An arginine on a loop of the target, a TIGR02453 family protein from Bacillota, sits among a cluster of side chains from a 93-residue helical minibinder. The site also includes a tyrosine, neighboring tryptophans and several other charged residues. Every structure and binding effect described here is predicted by computation, not measured.

Target sequence: MFTGFTPETIDFLWGIRMNNNRDWFLEHKKQYVSTLYEPMKALGKDLFAPFMEIPGTILKVSRIYRDARLHHPDPYKESLWLCIRQDVEWWAENPCLFFEINPEGVSYGFTLWHPRTAAMEEFRKYISAYPDEFLRLISRTEAAVGQPVTAQLYKRPKETDNPALAPYFAWKGGIECIRHKDVGDEMFGAELENEVADFFAKLTPLYTYFTRFGV

Starting binder sequence: DKEKLIKIFNEIIELEKEVSKRMTKDVIKQQQELFEDILKAYEEEGNKEEAKDFLDEMLEDLILSDEFKALSDKQKKKARKKHRKILKKLKKL

That arginine is target Arg69. Each variant carries mutations in the binder and is compared with the parent sequence, the best design up to that point.

The first variant is Q30N+H83Q. Binder Gln30, in helix 2, rests against target Ala68, His72, Pro73 and Pro75, while His83, in helix 5, touches target Glu89. Predicted binding is much weaker. Asn30 keeps only Ala68, and Gln83 hardly reaches Glu89. Asparagine may be too short to span the target loop, though either mutation could be responsible.

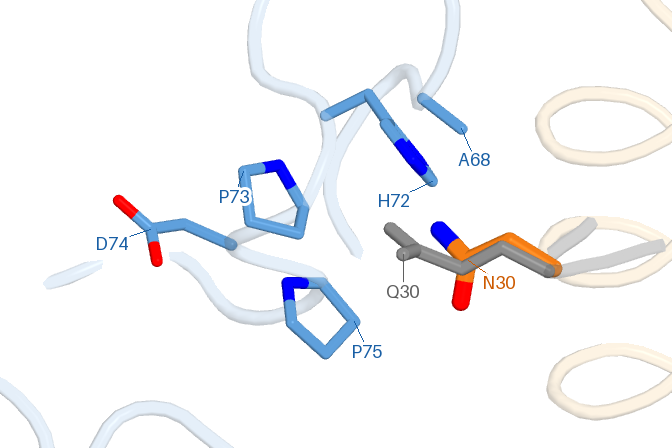
Q30N beside target Ala68, His72, Pro73 and Pro75, with the old side chain gray, the new one orange and target residues blue. Only one of the repeated predictions is pictured each time, with dashes for its possible hydrogen bonds; some don't hold up in repeat predictions, and the text doesn't count them.

I63L alters a helix 3 isoleucine that lies against target Trp90. Predicted affinity falls. Leu63 contacts target Glu89 instead. Its different branching may fit less well here, but the change of partner alone does not establish the cause.

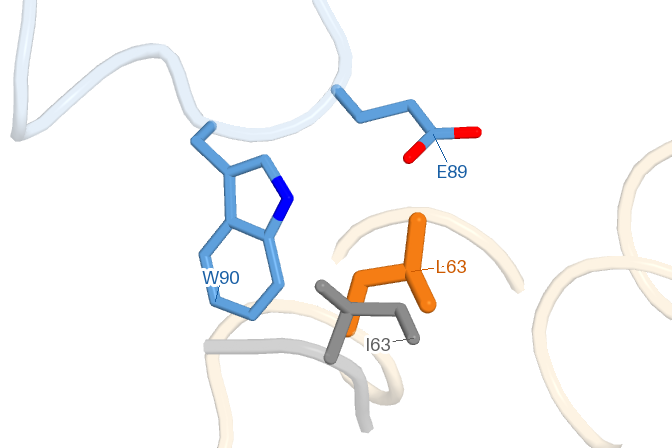
I63L with target Glu89 and Trp90.

In R22A+L34M, the binder's loop residue Arg22 starts against target Arg69, and Leu34 of helix 2 against target Tyr65, Pro75 and Tyr76. The result is a predicted loss. Ala22 still touches Arg69, but Met34 misses Tyr76, and binder Gln31 loses its hydrogen bond to the target backbone at Ala68. Leucine may fill this aromatic patch better, although neither mutation is tested alone.

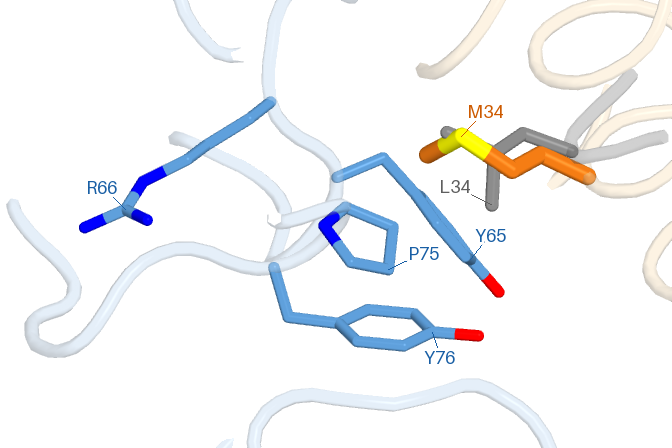
L34M among target Tyr65, Pro75 and Tyr76.

Q30R puts a long, positive side chain where glutamine meets target Ala68, His72, Pro73 and Pro75. Predicted affinity falls sharply. The model yields no reliable arrangement, so there are no new contacts to interpret; arginine may simply be hard to accommodate against this loop.

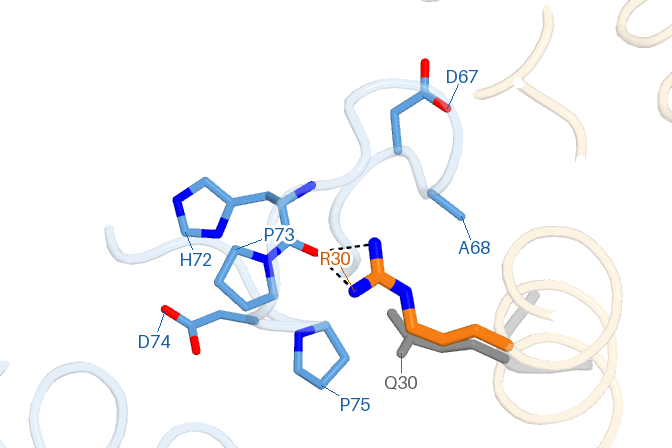
Q30R and target residues including Ala68, His72 and Pro75.

R22F+E67Q changes binder residues that share target Arg69: Arg22 leans on it, and Glu67, in helix 4, forms a salt bridge with it. Predicted binding weakens. Phe22 finds no stable partner, and Gln67 only grazes target Arg69 and Leu70. Loss of the charge pair is a plausible cause, with position 22 possibly contributing.

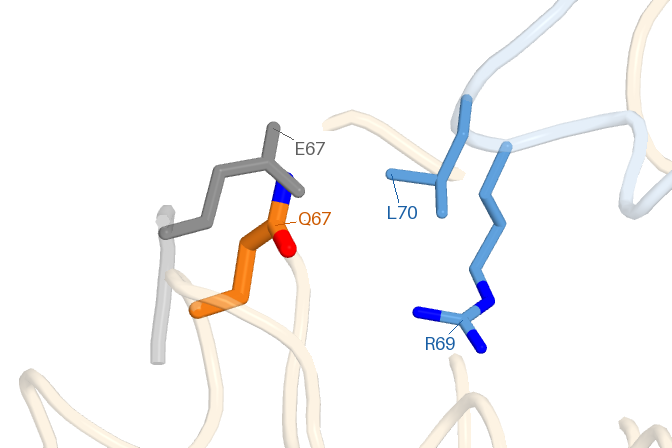
E67Q near target Arg69 and Leu70.

I63V+E67Q shortens the isoleucine on target Trp90 and neutralizes the glutamate paired with target Arg69. This combination brings a predicted loss. Val63 shifts to target Glu89, and Gln67 is almost out of contact. Binder Ser65 gains a hydrogen bond to Arg69, apparently too little to compensate.

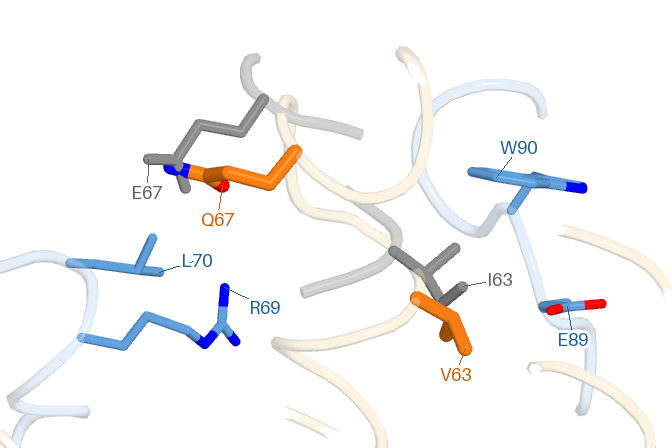
I63V+E67Q with target Arg69, Leu70, Glu89 and Trp90.

R80M replaces a helix 5 arginine that forms a salt bridge with target Glu89 and lies against target Trp90. Predicted binding is stronger, and this variant becomes the parent sequence. Met80 packs against both residues, suggesting that a flexible nonpolar chain is worth more here than a salt bridge competing with water. Binder Ile63 also moves from Trp90 to Glu89, so that shift need not be harmful in itself.

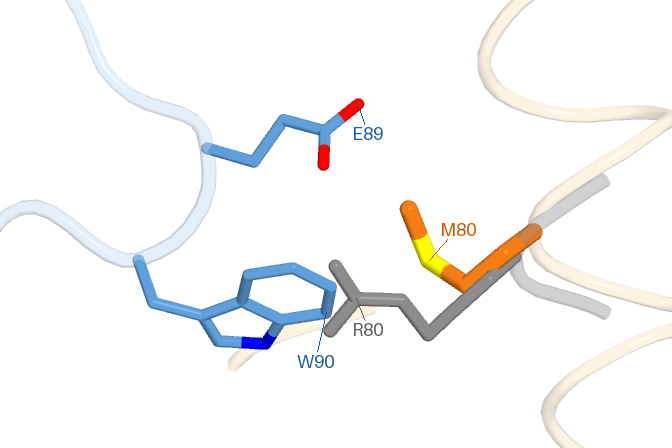
R80M beside target Glu89 and Trp90.

D61N removes a negative charge from helix 3, where Asp61 touches the similarly charged target Asp67 and makes a backbone hydrogen bond to target Arg69. Predicted affinity is about the same, and the mutation is not kept. Asn61 retains that bond, adds one to Asp67 and touches target Leu70. Losses elsewhere, including binder Leu34's contact with target Tyr65, may offset the relief of repulsion.

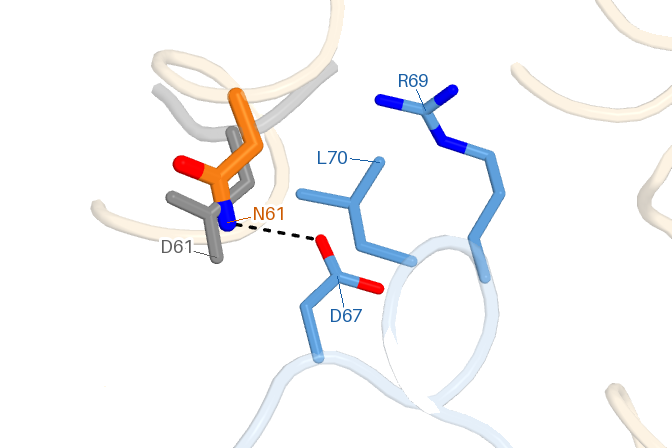
D61N with target Asp67, Arg69 and Leu70.

Q30L+Q31E changes adjacent binder glutamines: Gln30 lies along the target loop from Ala68 to Pro75, and Gln31 hydrogen-bonds to the Ala68 backbone. Predicted binding holds level, so the parent sequence stays. Leu30 reaches target His72 and Pro75, while Glu31 loses the hydrogen bond and sits near the negative target Asp67. A new salt bridge from binder Glu33 to target Arg22 may balance those costs.

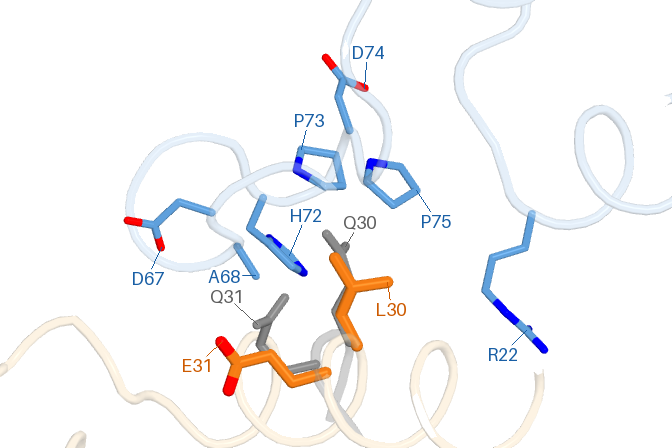
Q30L+Q31E with target Arg22, Asp67, Ala68, His72 and Pro75.

L64N substitutes an amide for the helix 3 leucine resting on target Trp90 and Trp91. There is no appreciable predicted change, and leucine remains. Asn64 touches both tryptophans and hydrogen-bonds to the target backbone at Glu89 and Trp91, while binder Glu60 loses its hydrogen bond to Trp91. The exchange appears roughly even.

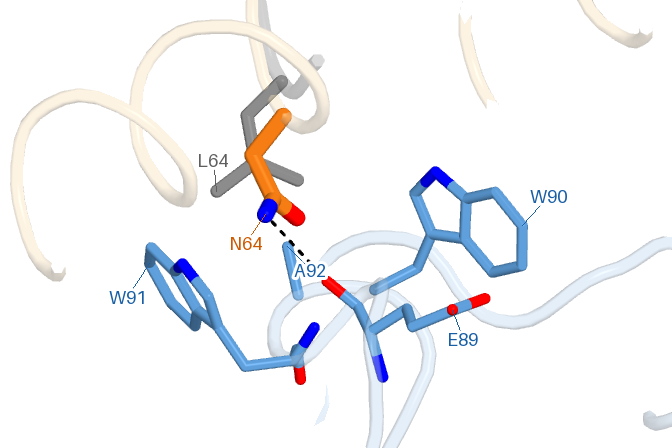
L64N beside target Glu89, Trp90 and Trp91.

E60I+E67H replaces two binder glutamates. Glu60, in helix 3, pairs with target Arg85 and hydrogen-bonds to target Trp91; Glu67 pairs with target Arg69. A large predicted loss follows. Ile60 merely lies against Trp91, and His67 brushes target Leu70. Leaving both arginines without these acidic partners probably explains the result, though the shares cannot be separated.

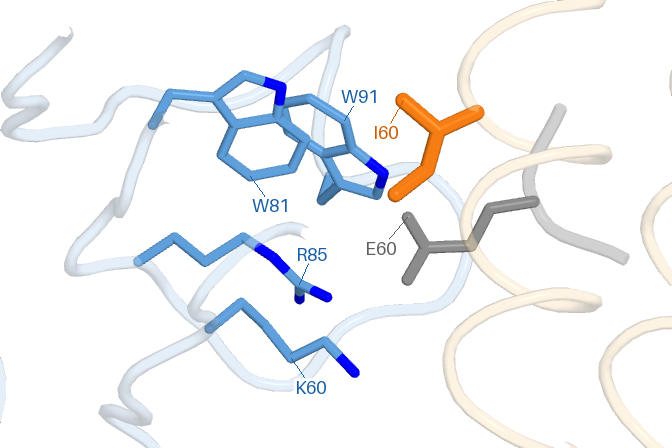
E60I among target Lys60, Trp81, Arg85 and Trp91.

S20Y enlarges a binder loop serine that, in this parent sequence, only skims target Arg69. Predicted binding is weaker. Tyr20 does contact Arg69, but binder Arg22 loses its contact there and binder Asp61 its backbone hydrogen bond. The ring may disturb an arrangement more useful than the contact it adds.

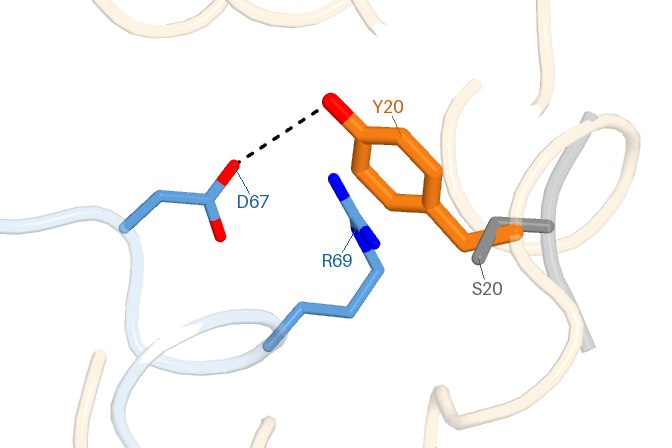
S20Y near target Asp67 and Arg69.

E67K reverses the charge of the glutamate bridging to target Arg69. Predicted affinity falls steeply. Lys67 has no lasting target contact, and although binder Glu16 now pairs with Arg69, the packing by binder Arg22 and the backbone hydrogen bond from binder Asp61 disappear. This single mutation supports what the glutamine and histidine variants suggest: position 67 is best served by a negative charge.

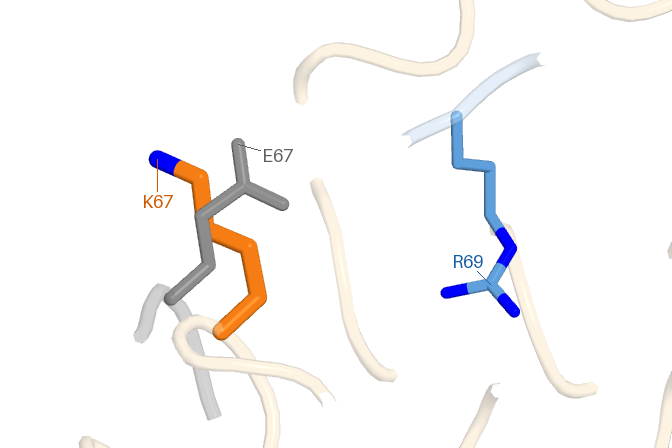
E67K with target Arg69.

E50A+L64P alters helix 3 at Glu50, which here hydrogen-bonds to target Tyr65, and at Leu64, which lies across target Trp90 and Trp91. The outcome is a predicted loss. Ala50 scarcely touches target Arg63, Pro64 keeps only Trp91, and binder Met80 also leaves Trp90. Proline lacks a backbone amide hydrogen and may distort the helix, though the missing bond to Tyr65 could matter too.

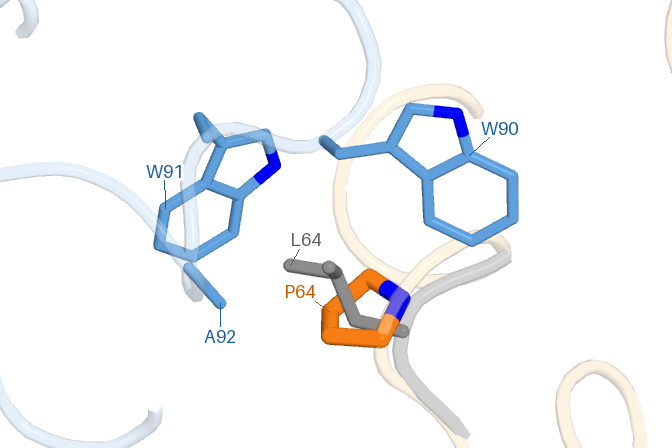
L64P beside target Trp90, Trp91 and Ala92.

I38V+A41S modifies helix 2, where Ile38 rests on target Tyr65 and Ala41 lightly brushes target Lys29. Predicted affinity rises, and both mutations join R80M in the parent sequence. Val38 and Ser41 keep essentially the same contacts, while binder Gln30 loses target Pro75. These contacts do not explain the gain, and neither mutation can be credited separately.

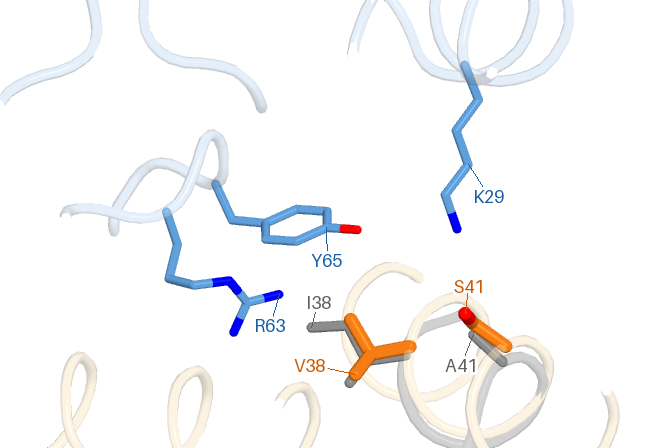
I38V+A41S with target Lys29, Arg63 and Tyr65.

L64N is now made in the new parent sequence, whose Leu64 still covers target Trp90 and Trp91. Predicted binding is essentially unchanged, and the mutation is set aside. Asn64 keeps both contacts and bonds to the target Glu89 backbone, while binder Glu60 again loses its hydrogen bond to Trp91, perhaps cancelling the benefit.

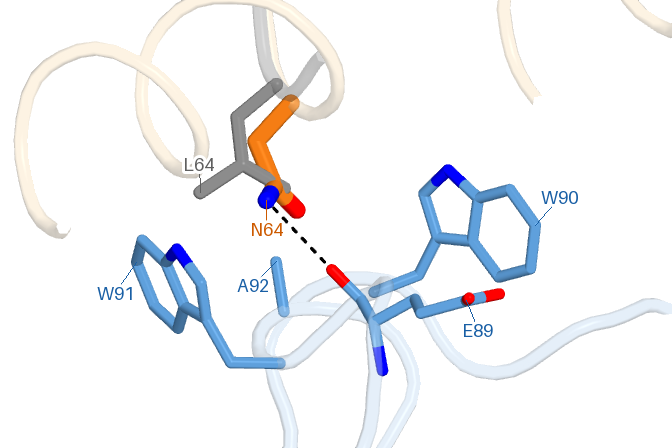
L64N against the target segment from Glu89 to Ala92.

E16Q+L64N changes that same leucine on the target tryptophans together with Glu16 of helix 1, whose charge lies near target Asp67. Neither gain nor loss is predicted, so the parent sequence stands. Gln16 touches target Arg69, and Asn64 bonds to the target backbone at Glu89 and Trp91. Hydrogen bonds lost by binder Gln31 and Glu60 may counter these additions.

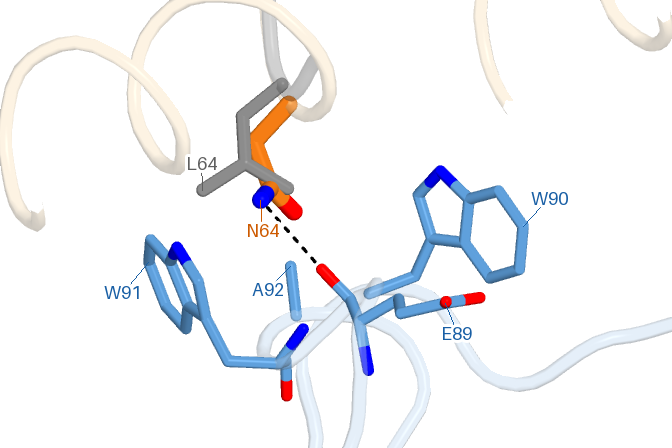
The L64N mutation of E16Q+L64N, with target Glu89, Trp90 and Trp91.

D61N is also retested, with Asp61 still beside target Asp67 and making its backbone hydrogen bond to target Arg69. Predicted affinity stays level, and aspartate is retained. Asn61 preserves both contacts without the like charge, which suggests that this repulsion costs little.

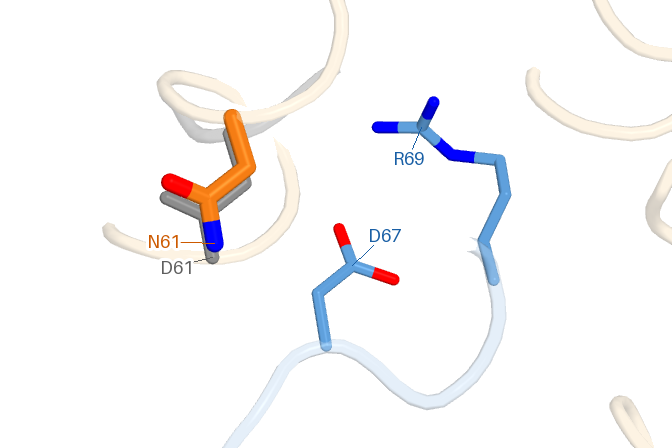
D61N near target Asp67 and Arg69.

The best design is I38V+A41S+R80M, with much stronger predicted binding than the starting binder and a confidently modelled interface.

Its sequence is: DKEKLIKIFNEIIELEKEVSKRMTKDVIKQQQELFEDVLKSYEEEGNKEEAKDFLDEMLEDLILSDEFKALSDKQKKKAMKKHRKILKKLKKL

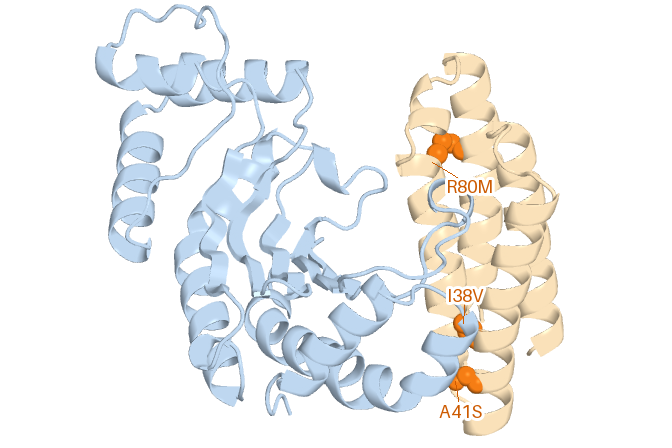
The whole final complex, with the target pale blue, the binder pale orange and the side chains changed by I38V+A41S+R80M as orange spheres.

The predictions favor a binder that meets this target's positive residues with acids. The clearest case is binder Glu67 opposite target Arg69, since every variant replacing it is predicted to bind more weakly. Binder Glu60 opposite target Arg85 is probably valuable too. Binder Asp37, Asp56 and Glu57 pair with target Arg22, Lys60 and Lys77, respectively, though their importance is untested.

Around target Glu89, Trp90 and Trp91, the favored binder residues are methionine at 80, isoleucine at 63, and either leucine or asparagine at 64. Target Tyr65 is covered by nonpolar binder side chains, Leu34, Phe54 and Val38, the last favored in combination with Ser41. Binder position 30 appears to need an uncharged side chain long enough to reach target His72.

In the binder, the predictions argue against a positive charge at 30 or 67, a bulky ring at 20 and, less certainly, proline at 64. Removing like charges near target Asp67 or adding hydrogen bonds brings no predicted gain in these variants, so each new contact should be weighed against those its neighbors give up.